The binder, a nanobody, covers a helical face of an ESAT-6-like protein from Eubacteriales, where hydrophobic side chains lie among polar and charged ones. All structures here are computed, and every effect on binding comes from a calculation rather than an experiment.

Target: MGTYMKVSTQRLEEDKAAIQNELKGISQSVEELSQEMQLLGQTWEGPAWAAFQNQAASDIENMQAIYEKLSAYISHMEYAAREYRTCENQVGNLIDRIRI

Starting nanobody: QVQLVESGGGSVQAGGSLRLSCVASGDIDSIKFVGWFRQAPGKEREGVAALDIIIDLTYYADSVKGRFTVSLDNAKNTVYLQMNSLKPEDTALYYCAARNTIRILGILGQDDWYWGQGTQVTVSA

The predicted pose of the binder on its target:
Amino acid sequence: MGTYMKVSTQRLEEDKAAIQNELKGISQSVEELSQEMQLLGQTWEGPAWAAFQNQAASDIENMQAIYEKLSAYISHMEYAAREYRTCENQVGNLIDRIRI
Amino acid sequence: QVQLVESGGGSVQAGGSLRLSCVASGDIDSIKFVGWFRQAPGKEREGVAALDIIIDLTYYADSVKGRFTVSLDNAKNTVYLQMNSLKPEDTALYYCAARNTIRILGILGQDDWYWGQGTQVTVSA
């Protein structure tokens, strides 16, 4: 029980860190795309530009949606880890009272 | 409902430092981002710094990068803005802000923030 719990918590922290790195990358990509669109928009115009703007807007919406889902997943992982840790502490306190 | 109360503003000479504090209360479990905005006389309010609480990622306006640092003390529900190497153009009313929605385009934009009342920072030449 205790050994299994330690490995599970370590895996959760590793997965959380990996997802956080992905979220940082997504945020960076959105900012870079937005900056490129602003620069191109200074000189580019016409139907091809409008189509590119629409595609870029769609890509940003997709990245926003992924960001929201992964952020919710991190929040769920943190909640689960807290509940698990609370349960483990309650068991530990009970064991300590038995040992005196 | 989120209440934000700023403090720590004041007058300082150029090159000086100040630390602003903002205590958050109310339904703070829903907050996703915290940040700081400022408004100089005759100018629009502009984003200065933001912190994504979930992933601990900070964002800064180009004008303050390297000089300002946003941070959060979870135990005190307090957001800080450490301002170093202050310049006269940093003179403004500084607002604490919180957001309970996720938006990764235009994070320092004005939309969807709860605002504090502001604290004045004045930097003399």

Residues are numbered sequentially along each chain, without an antibody numbering scheme. At the start, the binder's CDR2 loop meets the target around Gln20 to Ser27 and at Tyr67 and Ile74, while CDR3 covers the target's Val30 and Ile60 to Glu68. Every change is made in the binder, and each trial is compared with the best design so far.

## Trial 1: position 52

Asp52 in CDR2 hydrogen-bonds to the target's Tyr67. What does Asp52→Pro do?

Result: The variant is less likely to bind, by the model. It has no reliable placement on the target. Proline's side chain cannot form that bond, and its ring may also distort the loop.

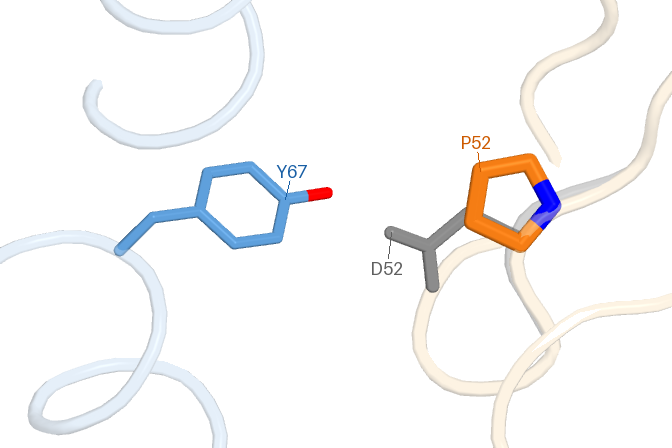
Asp52→Pro, overlaid on the earlier design's pose near the target's Tyr67, with the old side chain gray, the new one orange and target residues blue. Only one of the repeated predictions is pictured each time, with dashes for its possible hydrogen bonds; the text follows the consensus of the predictions, so the two can differ.

## Trial 2: positions 102 and 105

In CDR3, Ile102 packs against the target's Tyr67 and Glu68, and its backbone hydrogen-bonds to Gln64. Leu105 rests on the target's Val30 and Ile60. How does Ile102→Val with Leu105→Pro fare?

Result: The model rates binding less likely and settles on no clear pose. Proline may bend CDR3 out of shape, but this trial cannot separate the two changes.

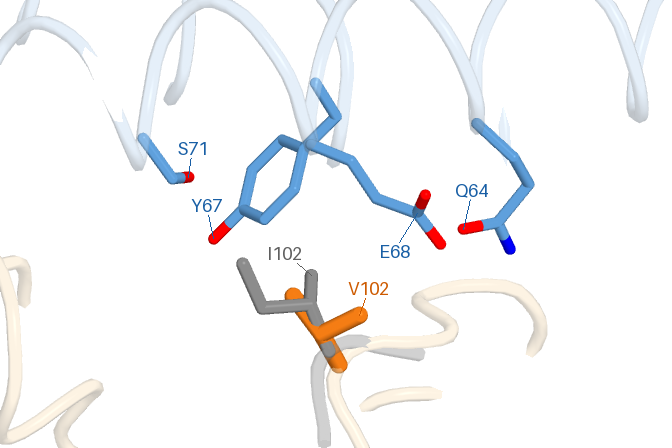
Ile102→Val beside the target's Gln64, Tyr67, Glu68 and Ser71.

## Trial 3: position 102

What if Ile102→Phe puts a ring where isoleucine meets the target's Gln64, Tyr67 and Glu68?

Result: The predicted chance of binding is about the same, so the starting design stays. Phe102 packs against the target's Tyr67, Glu68 and Ser71. Its backbone bond to Gln64 disappears, while the binder's Leu105 gains one and Phe33 reaches the target's Tyr67. Gains and losses may cancel.

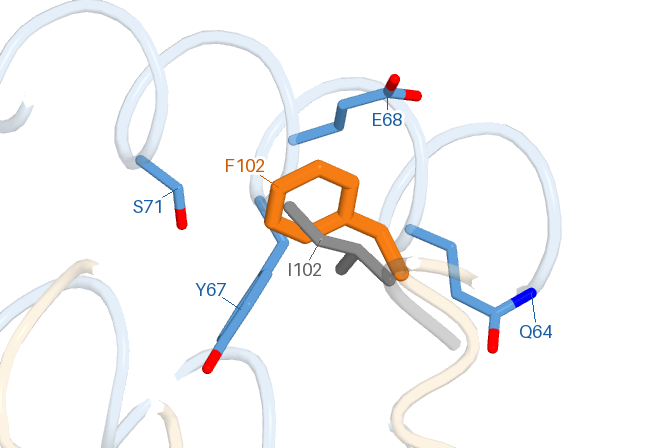
Ile102→Phe with the target's Gln64, Tyr67, Glu68 and Ser71.

## Trial 4: positions 55 and 104

Ile55 lies against the target's Gln20, Leu23 and Tyr67. Ile104 packs on the target's Val30, Gln64 and Tyr67, with a backbone hydrogen bond to Gln64. What follows from Ile55→Glu and Ile104→Arg?

Result: Binding becomes less likely in the model, and the pose is uncertain. Both changes bring charge to largely hydrophobic patches, where shedding water is costly. Either could be responsible.

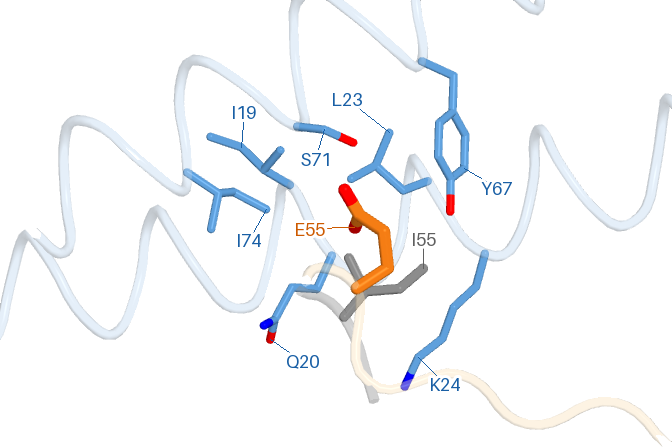
Ile55→Glu, overlaid on the earlier design's pose among the target's Ile19, Gln20, Leu23, Lys24, Tyr67, Ser71 and Ile74.

## Trial 5: position 57

Leu57 in CDR2 leans on the target's Lys24. What is the effect of Leu57→Phe?

Result: By the model, the variant is about as likely to bind, and it is not kept. Phe57 reaches the target's Ser27 as well as Lys24, while the binder's Ile104 stops packing against the target's Gln64. Extra hydrophobic bulk seems to add little beside these polar residues.

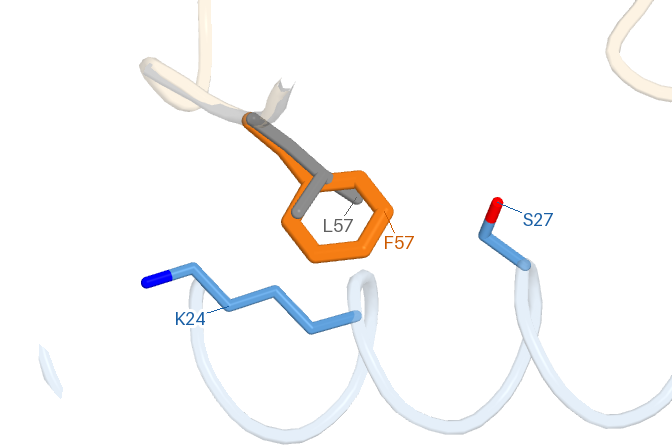
Leu57→Phe next to the target's Lys24 and Ser27.

## Trial 6: positions 57 and 102

Leu57 touches the target's Lys24, and Ile102 its Gln64, Tyr67 and Glu68. How do Leu57→Lys and Ile102→Val perform together?

Result: This design is more likely to bind, by the model, and both changes are carried forward. Lys57 forms a salt bridge with the target's Glu31. Val102 still packs against Tyr67 and Glu68 but gives up its backbone bond to Gln64. The binder's Leu105 gains such a bond and reaches the target's Ser34, while Ile55 loses some packing and Tyr59 loses its hydrogen bond to the target's Ser27. The charge pairing is a plausible benefit, though neither change is tested alone.

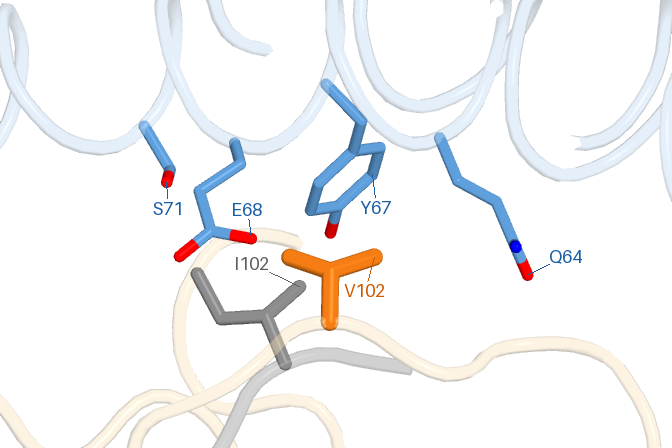
Ile102→Val near the target's Gln64, Tyr67, Glu68 and Ser71.

## Trial 7: positions 29 and 103

Asp29 in CDR1 only grazes the target's Ser75 and Arg82, and Arg103 in CDR3 just brushes its Gln64. What happens with Asp29→Tyr and Arg103→Leu?

Result: The model finds binding less likely and cannot place the binder with confidence. Both changes remove a charge, but such faint contacts do not explain the outcome.

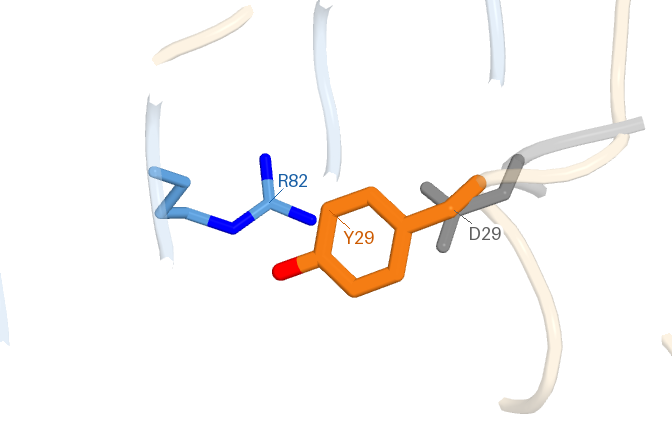
Asp29→Tyr and the target's Arg82.

## Trial 8: positions 29 and 57

Asp29 sits at the fringe near the target's Ser75 and Arg82, and Lys57 pairs with its Glu31. What comes of Asp29→Ser with Lys57→Leu?

Result: Predicted binding is less likely. The pose shifts, Ser29 makes no lasting contact, and Leu57 returns to the target's Lys24. The backbone bond to the target's Gln64 moves from the binder's Leu105 back to Val102. This fits a useful role for the lost salt bridge, although Ser29 may share the blame.

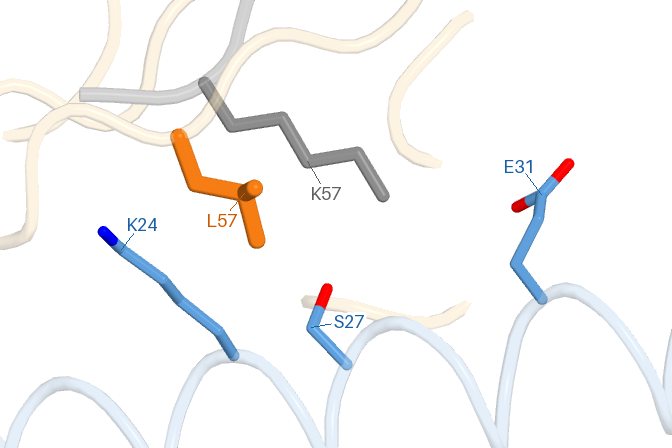
Lys57→Leu with the target's Lys24, Ser27 and Glu31.

## Trial 9: positions 59 and 103

Tyr59 in CDR2 now only skims the target's Ser27 and Glu31, as Arg103 does its Gln64. How does the design respond to Tyr59→Glu and Arg103→His?

Result: It is far less likely to bind, by the model, and no dependable pose emerges. Glu59 might repel the target's Glu31, and histidine largely gives up arginine's positive charge. Their shares are unknown.

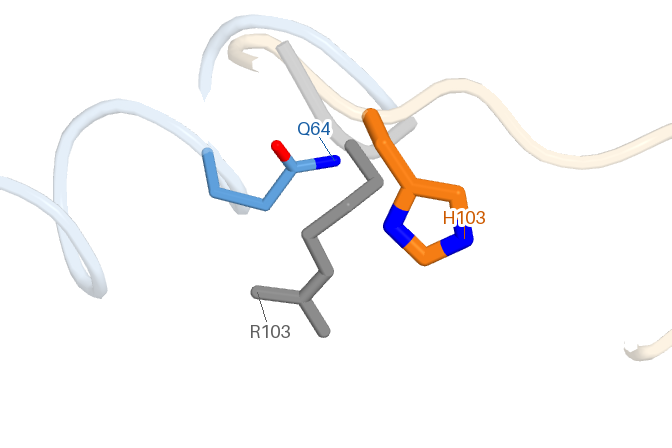
Arg103→His beside the target's Gln64.

## Trial 10: position 103

Arg103 has just its faint contact with the target's Gln64. What does Arg103→Leu do alone?

Result: The modelled likelihood of binding drops, and the pose is again unresolved. This change could therefore account for trial 7 without Asp29→Tyr. The contacts offer no explanation; arginine may support the loop's shape or complement the target's negative charge.

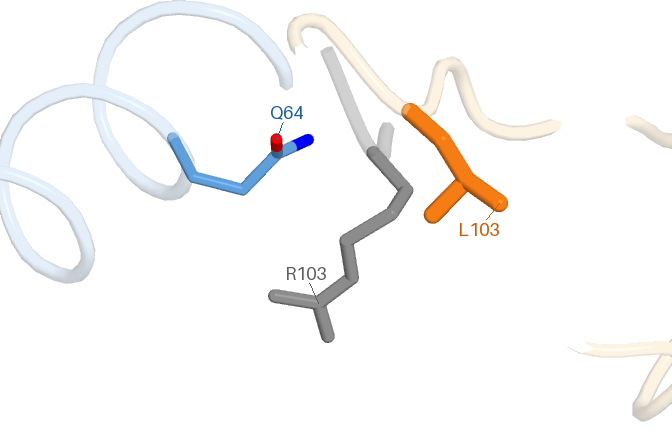
Arg103→Leu beside the target's Gln64.

## Trial 11: position 104

Ile104 packs against the target's Ser27, Val30 and Tyr67, and its backbone bonds to Gln64. What difference does Ile104→Leu make?

Result: The model makes this variant more likely to bind, and it becomes the best design so far. Leu104 keeps the backbone bond and packs against the target's Val30, Gln64 and Tyr67, while the binder's Leu105 loses its own bond to Gln64. Leucine is the same size as isoleucine but branches farther from the backbone, which probably suits the shape of this patch.

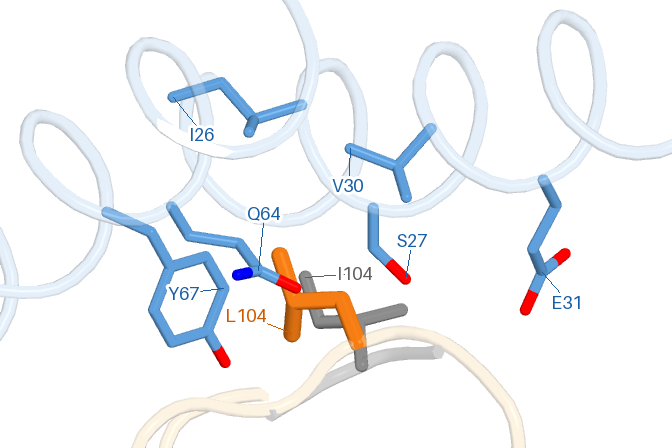
Ile104→Leu among the target's Ile26, Ser27, Val30, Glu31, Gln64 and Tyr67.

## Trial 12: positions 54 and 105

Ile54 packs against the target's Ser71 and makes a backbone hydrogen bond to its Gln20. Leu105 covers the target's Val30, Ser34 and Ile60. What do Ile54→Met and Leu105→Val bring?

Result: The chance of binding is essentially unchanged in the model, and neither change is kept. Met54 retains its contacts and adds the target's Ile74, while the shorter Val105 loses the target's Val30. Both may be neutral, or they may offset each other.

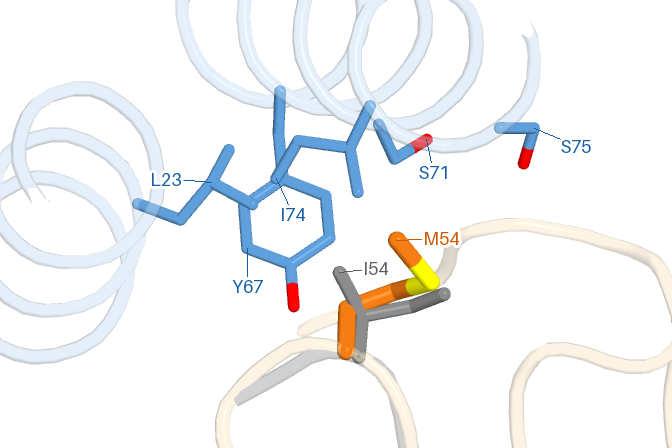
Ile54→Met near the target's Leu23, Tyr67, Ser71, Ile74 and Ser75.

## Trial 13: position 105

What if Leu105→Thr places a small polar residue where leucine meets the target's Val30, Ser34 and Ile60?

Result: Binding is predicted to be about as likely as before, and leucine stays. Thr105 packs only against the target's Ile60, which suggests that the other contacts contribute little.

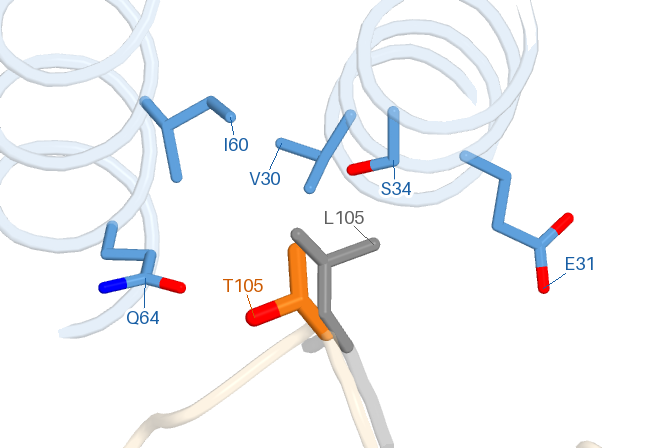
Leu105→Thr with the target's Val30, Glu31, Ser34, Ile60 and Gln64.

## Trial 14: position 105, aromatic

How does Leu105→Trp fare at that same spot on the target's Val30, Ser34 and Ile60?

Result: By the model, it is less likely to bind. Trp105 packs against the target's Val30 and Ile60 but not Ser34. Since threonine is tolerated, the missing contact is an unlikely cause; the large, rigid ring may simply fit poorly.

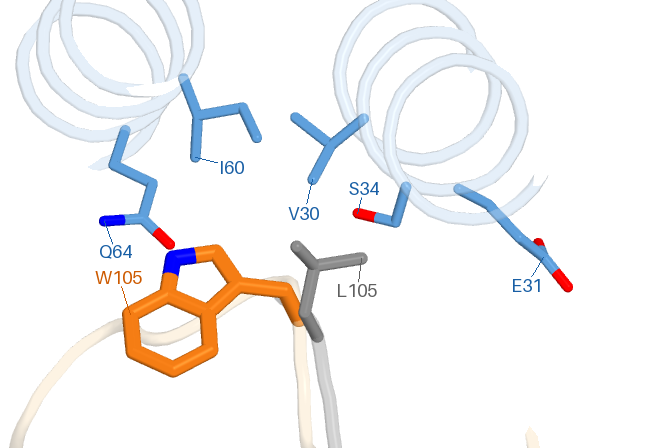
Leu105→Trp with the target's Val30, Glu31, Ser34, Ile60 and Gln64.

## Trial 15: positions 101 and 107

Neither Thr101 nor Ile107 in CDR3 touches the target consistently. What happens with Thr101→Asn and Ile107→Pro?

Result: The design is more likely to bind, by the model, and both changes are kept. Asn101 packs against the target's Glu68, while Pro107 makes no lasting contact. The binder's Val102 leaves Glu68 and regains its backbone bond to the target's Gln64. Lys32 and Leu104 reach the target's Ser71 and Ser27 respectively, and Leu105 loses the target's Val30. Asparagine's contact could help, as could stiffening of the loop by proline, but neither is isolated.

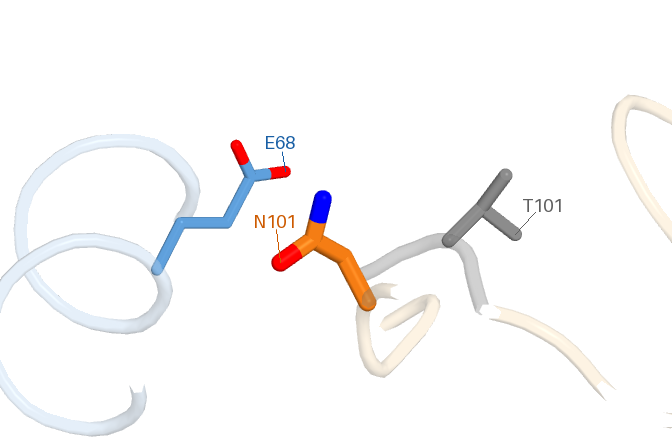
Thr101→Asn next to the target's Glu68.

## Trial 16: position 59

In the best design so far, Tyr59 again hydrogen-bonds to the target's Ser27. What does Tyr59→Arg do?

Result: The model judges binding less likely. Arg59 loses that bond and only brushes the target's Glu31, forming no salt bridge. The binder's Lys32 also leaves the target's Ser71, although Leu105 gains some packing. Tyrosine's ring probably positions a bonding group better than a flexible, charged chain does.

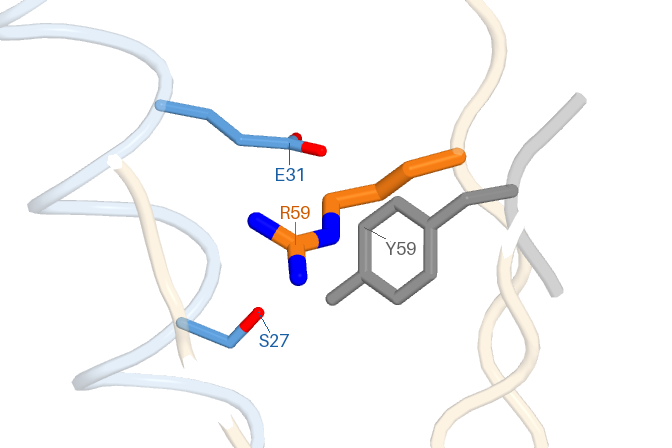
Tyr59→Arg near the target's Ser27 and Glu31.

## Trial 17: position 52

Asp52 still hydrogen-bonds to the target's Tyr67. What is the effect of Asp52→Met?

Result: The variant is much less likely to bind in the model, with no trustworthy pose. Methionine is longer and lacks the carboxylate, so this site probably prefers a short polar side chain.

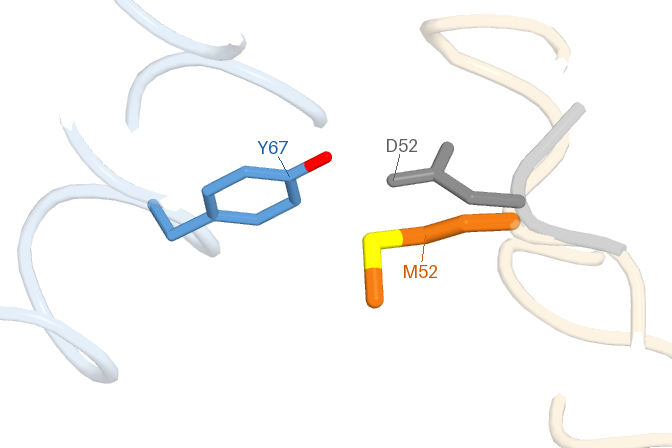
Asp52→Met, overlaid on the earlier design's pose by the target's Tyr67.

## Trial 18: positions 52 and 57

Asp52 bonds to the target's Tyr67, while Lys57 hydrogen-bonds to its Ser27 and pairs with Glu31. How do Asp52→Gln and Lys57→His fare?

Result: Binding is far less likely, by the model. Gln52 hydrogen-bonds to the target's Tyr67 and Ser27, His57 has a hydrogen bond to Glu31 in place of the salt bridge, and the binder's Asn101 loses the target's Glu68. Hydrogen bonds alone seem insufficient, so charge or exact fit may matter at either position.

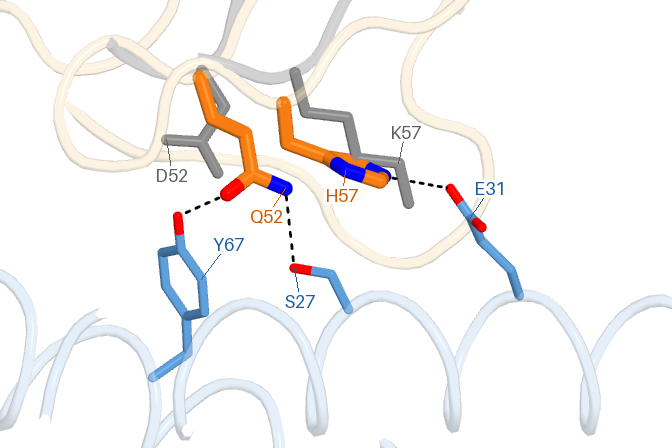
Lys57→His and Asp52→Gln with the target's Ser27, Glu31 and Tyr67.

## What this target wants

The best design overall comes from trial 15 and carries Leu57→Lys, Thr101→Asn, Ile102→Val, Ile104→Leu and Ile107→Pro. By the model it is far more likely to bind than the starting design, though its predicted interface is only moderately confident.

Final nanobody: QVQLVESGGGSVQAGGSLRLSCVASGDIDSIKFVGWFRQAPGKEREGVAALDIIIDKTYYADSVKGRFTVSLDNAKNTVYLQMNSLKPEDTALYYCAARNNVRLLGPLGQDDWYWGQGTQVTVSA

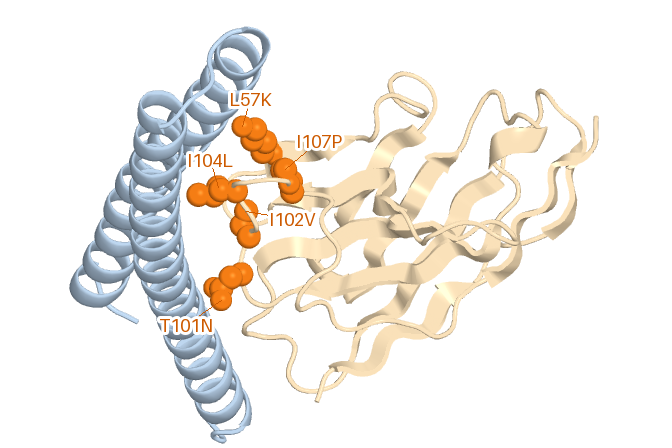
The whole final complex, with the target pale blue, the binder pale orange and the side chains that differ from the start as orange spheres.

In CDR2, the predictions favor a short acidic Asp52 against the target's Tyr67, a positive Lys57 facing its Glu31, and Tyr59 bonding to its Ser27. The binder's Ile54 supplies a backbone bond to the target's Gln20, and hydrophobic Ile55 covers the target's Gln20, Leu23 and Lys24.

In CDR3, they favor hydrophobic residues at 102 and 104 that pack against the target's Tyr67 while their backbones bond to its Gln64, with leucine preferred to isoleucine at 104. Position 105 accepts a small or medium side chain against the target's Ile60, and Asn101 with Pro107 is favored as a pair. Arg103 is worth keeping despite its faint contact. In CDR1, Asp29 ends up in a salt bridge with the target's Arg82, though its value is never isolated.

The predictions argue against proline or methionine at 52, arginine at 59, leucine at 103 and tryptophan at 105. With less certainty, because they come from paired changes, they also discourage charges at 55 and 104, glutamate at 59, proline at 105 and giving up the positive charge at 57.